The starting design is a nanobody that, as modelled, sets all three of its CDR loops against a bacterial ribose-5-phosphate isomerase B. The structures and binding outcomes described here all come from prediction, and none has been measured.

Target sequence: MKIAIGNDHAGTDYKLAIVGLLKSMSIEITNYGTDTIDSVDYADFVHPVATDVHNDDVDFGIIICGSGNGASMTANKHQKVRCALCWTKEIVQLSREHNDANILSIPARFVSLPQALEMVKTFLDTPFEGGRHERRIEKIPCS

Starting nanobody: DVQLVESGGGLVQPGGSLRLSCAASESISRFVEMAWYRQGPGEQRELVAVIRRSGSIRYADSVKGRFTISRDNAKNMVYLLMSNLRPEDTAVYYCNRGPLAPWGQGTQVTVSS

Residues are numbered sequentially along each chain, without an antibody numbering scheme. In CDR1, Arg30 and Phe31 lie against the target loop carrying Pro127 and Phe128, while Val32 rests on the target's Phe60 and Glu33 on its Met1. CDR2 faces an acidic loop running from target Asp56 to Asp59. In CDR3, Arg97 forms a salt bridge with target Asp125, and Pro99 and Leu100 cover a largely nonpolar patch that includes the target's Met1, Met25 and Ile27.

Each step mutates the parent, meaning the best design up to that point, and is compared with it.

## Step 1: positions 30, 52 and 100

With tyrosine in place of Arg30, histidine in place of Arg52 and isoleucine in place of Leu100, the nanobody comes out far behind in the prediction. It has no reliable placement on the target, so its new contacts cannot be read.

In the parent, Arg30 hydrogen-bonds to the backbone of target Phe128, Arg52 forms salt bridges with target Asp56 and Asp59, and Leu100 lies against target Met25, Lys121 and Asp125. Histidine, short and mostly uncharged, is plausibly a poor partner for the aspartates, but the effects of the three mutations cannot be separated. The parent is kept.

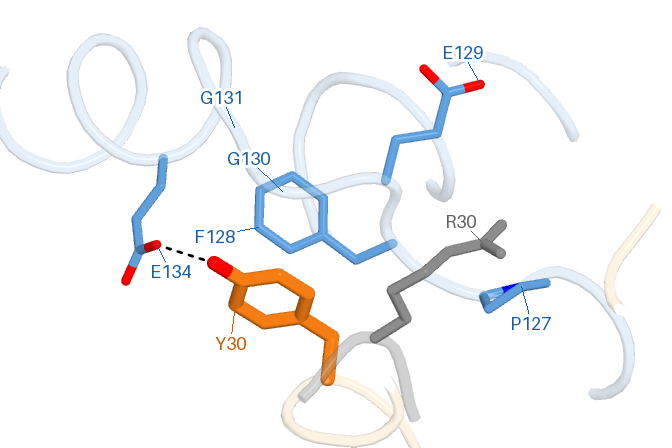
Tyrosine in place of Arg30 near target Pro127, Phe128 and Glu134, with the old side chain in gray, the new one in orange and target residues in blue. Here and below, any dashes link polar atoms that lie close in one sampled model; the text counts only contacts that most of the models share.

## Step 2: position 56

Arginine in place of Ser56, in CDR2, is predicted to strengthen binding. The serine offers only a hydrogen bond to target Asp56. The arginine lies along that residue, hydrogen-bonds to the backbone of target Asn55 and Asp56, and reaches target Asp57 to form a salt bridge. A long, positive side chain appears to engage more of this acidic loop than serine can. The variant becomes the parent.

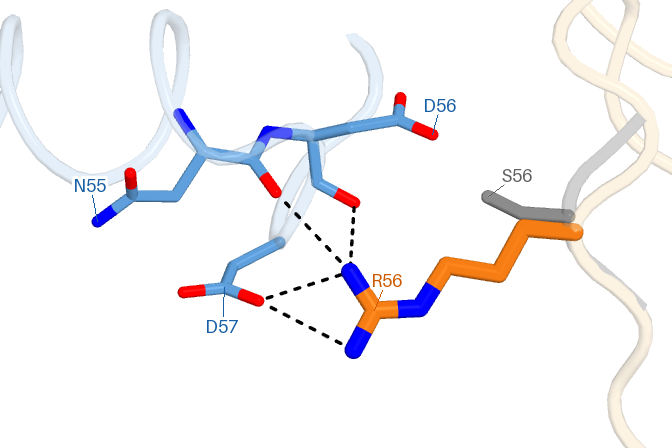
Arginine in place of Ser56, with target Asn55, Asp56 and Asp57.

## Step 3: position 31

The calculation strongly disfavors valine in place of Phe31, and leaves the position of the nanobody uncertain. The parent's phenylalanine rests on target Pro127, and aromatic rings generally pack well against proline. Valine is probably too short to reproduce that fit, and its branching near the backbone may also alter the shape of CDR1. Phe31 stays.

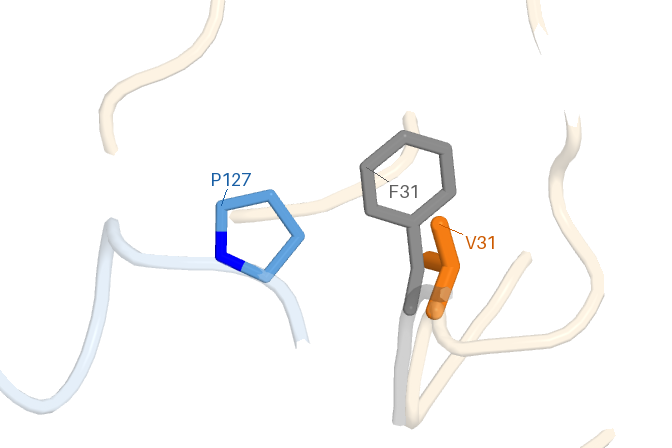
Valine in place of Phe31 beside target Pro127, with the variant laid onto the parent's pose.

## Step 4: positions 29, 52 and 57

A variant with threonine in place of Ser29, lysine in place of Arg52 and threonine in place of Ile57 comes out ahead in the prediction. Binder positions 29 and 57 make no persistent contact with the target before or after. Lys52 keeps the arginine's salt bridges with target Asp56 and Asp59 and its hydrogen bond to the Asp56 backbone, but no longer packs against target Val58 and Asp59.

Nearby, the binder's Arg56 gains a salt bridge with target Asp56, while its Arg58 loses one with target Glu28. Lysine thus seems able to supply the charge at position 52, though the gain cannot be assigned to any one mutation. All three are carried forward.

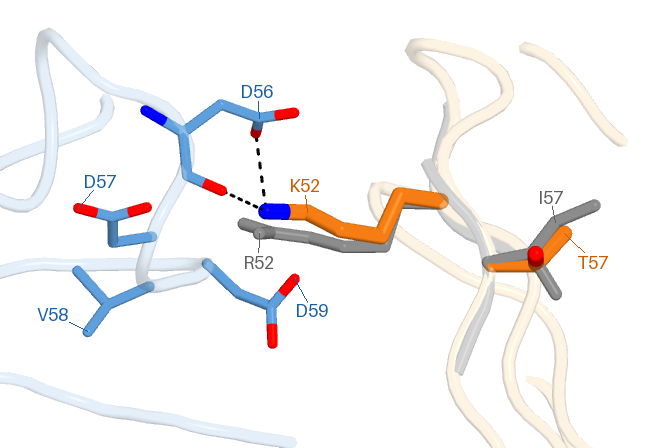
Lysine in place of Arg52 and threonine in place of Ile57, with the target loop from Asp56 to Asp59.

## Step 5: positions 30, 53 and 56

Phenylalanine in place of Arg30, tyrosine in place of Arg53 and histidine in place of Arg56 are together predicted to weaken binding greatly. No dependable bound arrangement emerges.

Each mutation exchanges an arginine for a ring with little or no charge. In the parent, Arg53 pairs with target Asp100, although it also sits near the positive target Arg82, and Arg56 pairs with target Asp56 and Asp57. Removing so much positive charge opposite acidic residues may be the cause, as may the bulk of the rings. The parent is unchanged.

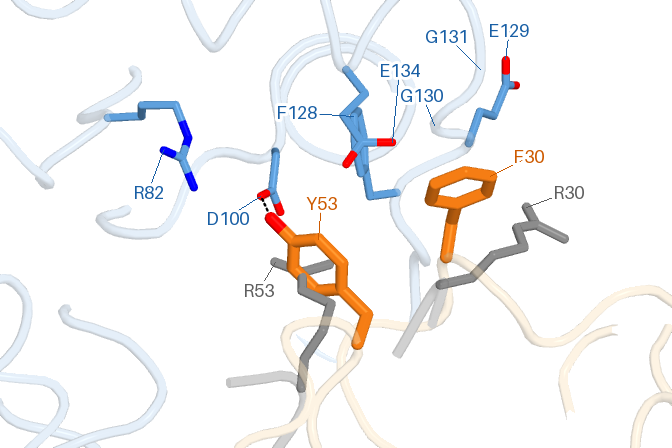
Phenylalanine in place of Arg30 and tyrosine in place of Arg53, with target residues including Arg82, Asp100, Phe128 and Glu134.

## Step 6: position 100

Tryptophan in place of Leu100, in CDR3, comes out about level with the parent in the prediction. The indole keeps the leucine's contacts with target Met25 and Lys121, gives up target Asp125, and extends to target Leu21, Ile27 and Leu124. The patch can apparently accommodate a large ring, yet the wider nonpolar contact brings no computed advantage. Leu100 is retained.

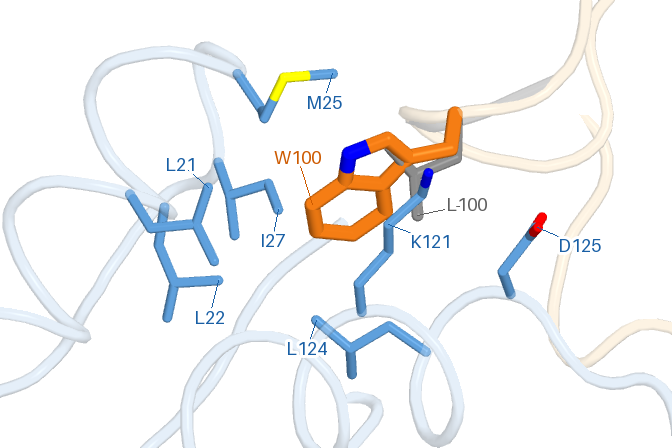
Tryptophan in place of Leu100, among target residues including Leu21, Met25, Ile27, Lys121 and Leu124.

## Step 7: positions 33, 56 and 100

The combination of glycine in place of Glu33, proline in place of Arg56 and phenylalanine in place of Leu100 is heavily disfavored by the calculation. Gly33 loses the glutamate's packing and hydrogen bond with target Met1, and Pro56 keeps none of the arginine's contacts with target Asn55, Asp56 and Asp57. Phe100 preserves the leucine's contacts and adds target Leu124.

The lost contacts in CDR1 and CDR2 offer a likely explanation, and glycine and proline can also change backbone conformation. This step alone cannot apportion the effect, and none of its mutations is kept.

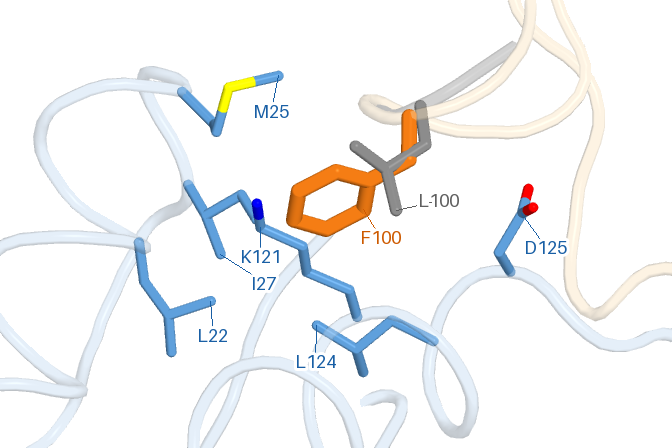
Phenylalanine in place of Leu100, with target residues including Met25, Lys121, Leu124 and Asp125.

## Step 8: positions 56, 58 and 99

With tyrosine in place of Arg56, leucine in place of Arg58 and serine in place of Pro99, predicted binding is much weaker. The model cannot settle on a placement.

Leu58 would remove the like-charge pairing between Arg58 and target Lys2, but any such relief is outweighed. Tyr56 cannot form salt bridges with the acidic loop, and Ser99 puts a small polar residue where proline covers target Met1, Met25 and Ile27. Any of the three could contribute, and the parent stands.

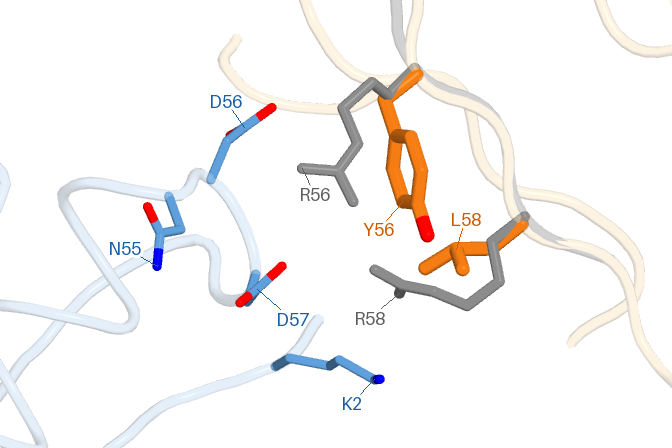
Tyrosine in place of Arg56 and leucine in place of Arg58, laid onto the parent's pose near target Lys2, Asn55, Asp56 and Asp57.

## Step 9: positions 31, 56 and 100

Leucine in place of Phe31, isoleucine in place of Arg56 and aspartate in place of Leu100 leave the design far behind in the prediction, with no trustworthy pose. Each has a conceivable cost. Leu31 removes the ring from target Pro127, and Ile56 offers no side-chain hydrogen bond to the acidic loop. The binder's new Asp100 would bring negative charge close to target Met25 and Asp125. The variant is set aside.

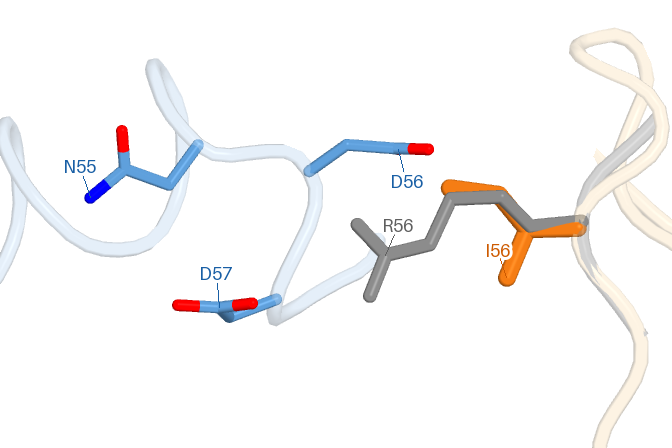
Isoleucine in place of Arg56, laid onto the parent's pose beside target Asn55, Asp56 and Asp57.

## Step 10: position 33

Leucine in place of Glu33, in CDR1, is favored by the calculation. The glutamate packs against target Met1 and hydrogen-bonds to its backbone, but holds a negative charge close to target Asp59. Leucine gives up the hydrogen bond and packs against both residues.

CDR2 responds as well: Lys52 gains a hydrogen bond to the backbone of target Val58, and Arg58 gains a salt bridge with target Asp59. A reasonable inference is that removing the repulsion lets Asp59 pair more fully with the binder's basic residues. This variant is the new parent.

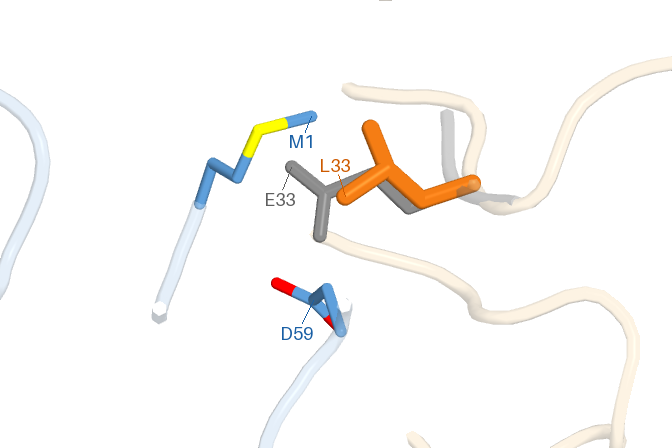
Leucine in place of Glu33, with target Met1 and Asp59.

## Step 11: position 52

Tyrosine in place of Lys52 is predicted to weaken binding sharply, and no convincing complex is obtained. The parent's lysine bridges target Asp56 and Asp59 and hydrogen-bonds to the backbone of target Asp56 and Val58. A neutral, rigid ring is unlikely to satisfy this cluster of oxygen atoms. Since the mutation is made alone, it points directly to a need for a flexible, positive side chain here. Lys52 stays.

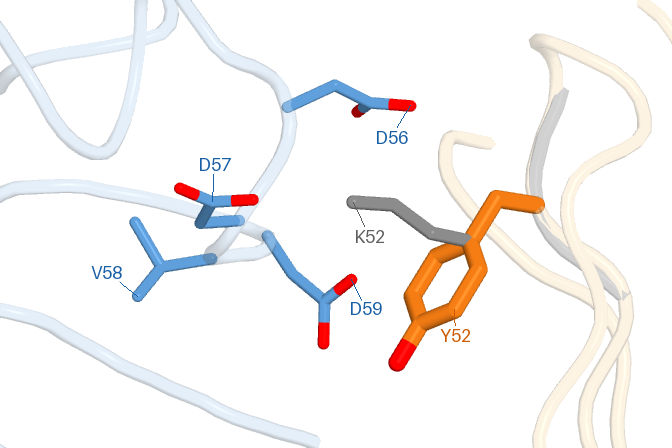
Tyrosine in place of Lys52, laid onto the parent's pose at the target loop from Asp56 to Asp59.

## Step 12: position 30

Aspartate in place of Arg30 leaves predicted binding essentially unchanged. The aspartate still touches target Phe128, but loses the hydrogen bonds to its backbone and the packing against target Pro127, and it sits near the like-charged target Glu134. These contacts would suggest a penalty and do not explain the tie. Arg30 is kept, though it appears less important than its contacts imply.

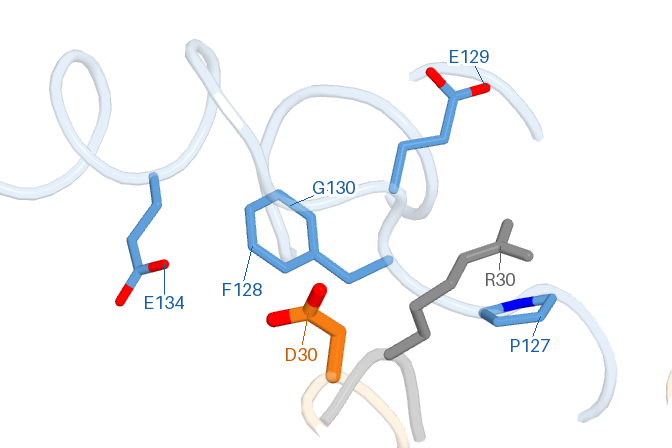
Aspartate in place of Arg30, with target residues including Pro127, Phe128 and Glu134.

## Step 13: position 56

The calculation neither favors nor disfavors asparagine in place of Arg56. Asparagine hydrogen-bonds to target Asp56 but lacks the arginine's salt bridge with target Asp57 and its hydrogen bond to target Asn55. Meanwhile, the binder's Lys52 gains packing against target Asp59.

Although arginine improves on serine in step 2, its charge seems dispensable in this parent, perhaps because Lys52 and Arg58 now engage the acidic loop more fully. Arg56 remains.

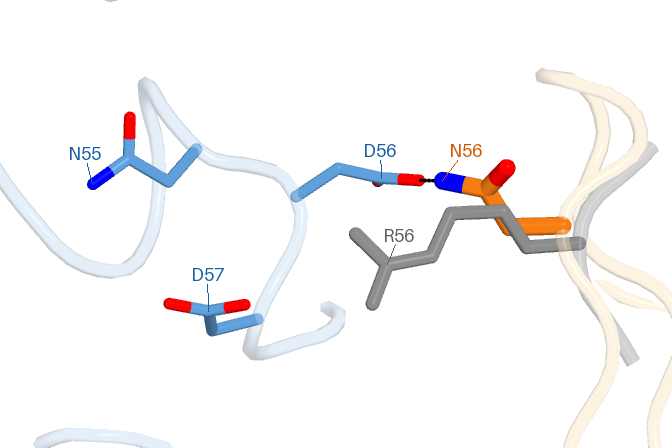
Asparagine in place of Arg56, with target Asn55, Asp56 and Asp57.

## Step 14: position 100

With valine in place of Leu100, the design comes out behind in the prediction. Valine touches target Leu124 and Asp125 but no longer reaches target Met25 or Lys121, both of which leucine and tryptophan contact. The shorter side chain probably leaves part of the patch uncovered, and leucine is retained.

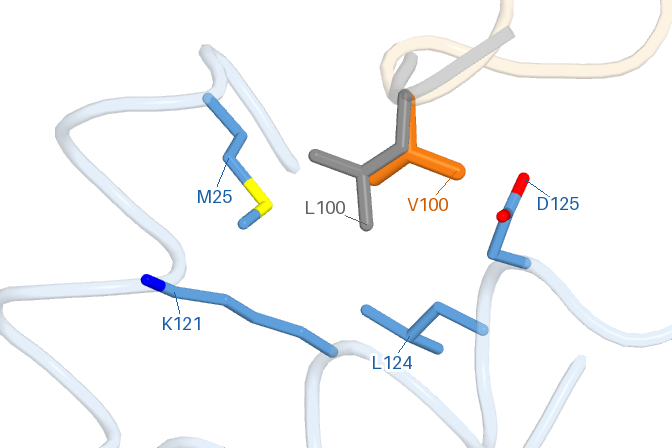
Valine in place of Leu100, with target Met25, Lys121, Leu124 and Asp125.

## Step 15: position 100

Phenylalanine in place of Leu100, here made alone, is disfavored by the calculation. The ring keeps the leucine's contacts with target Met25, Lys121 and Asp125 and adds target Leu124, so the contacts do not account for the result. Nor does size alone, since the larger tryptophan is tolerated in step 6. Leu100 stays.

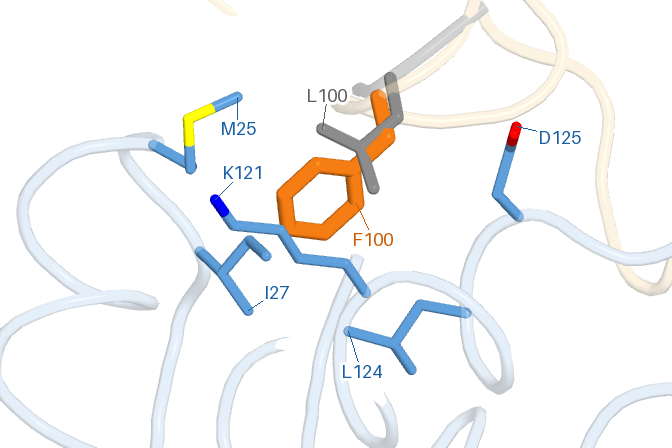
Phenylalanine in place of Leu100, with target Met25, Ile27, Lys121, Leu124 and Asp125.

## Step 16: position 31

Tryptophan in place of Phe31 is predicted to weaken binding. Despite its size, the indole only grazes target Pro127. The neighboring Arg30 also shifts, trading its contact with Pro127 and its hydrogen bonds to target Phe128 for packing on target Gly130 and a salt bridge with target Glu134.

Similar losses at position 30 are tolerated in step 12, so the poorer fit of residue 31 on the proline is the likelier cause, in keeping with the valine result. The parent is kept.

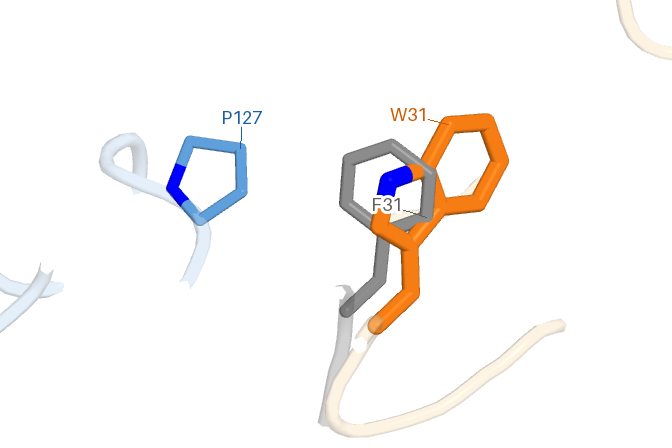
Tryptophan in place of Phe31 beside target Pro127.

## The resulting design

The best design is the one formed in step 10. It carries Thr29, Leu33, Lys52, Arg56 and Thr57, comes out far ahead of the starting nanobody in the prediction, and has a confidently modelled interface.

Final nanobody: DVQLVESGGGLVQPGGSLRLSCAASESITRFVLMAWYRQGPGEQRELVAVIKRSGRTRYADSVKGRFTISRDNAKNMVYLLMSNLRPEDTAVYYCNRGPLAPWGQGTQVTVSS

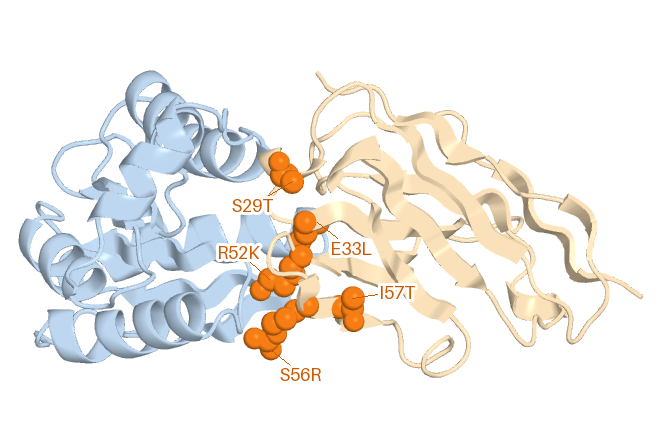
The whole final complex, with the target in pale blue, the binder in pale orange and the side chains that differ from the start as orange spheres.

## What the target wants from a binder

Above all, the predictions favor a binder that complements the target's acidic loop from Asp56 to Asp59. Binder position 52 calls for a flexible cation, lysine or arginine, and position 56 does well with arginine or asparagine, both able to donate hydrogen bonds. At position 33, nonpolar leucine is favored over a glutamate that sits close to target Asp59.

Elsewhere the predictions reward a particular fit. Phenylalanine at binder position 31 suits target Pro127 better than a smaller or larger residue. Leucine at position 100 suits the patch around target Met25 and Lys121, with tryptophan about equal. The binder's Val32, Arg53, Ser54, Arg58, Arg97 and Pro99 complete the modelled interface, but none is tested alone, and position 30 tolerates even a reversal of charge.

The calculations advise against tyrosine at position 52, glutamate at 33, valine or tryptophan at 31, and valine or phenylalanine at 100. Every variant that strips charge from CDR2 while also mutating another loop is strongly disfavored, although those losses cannot be traced to a single residue.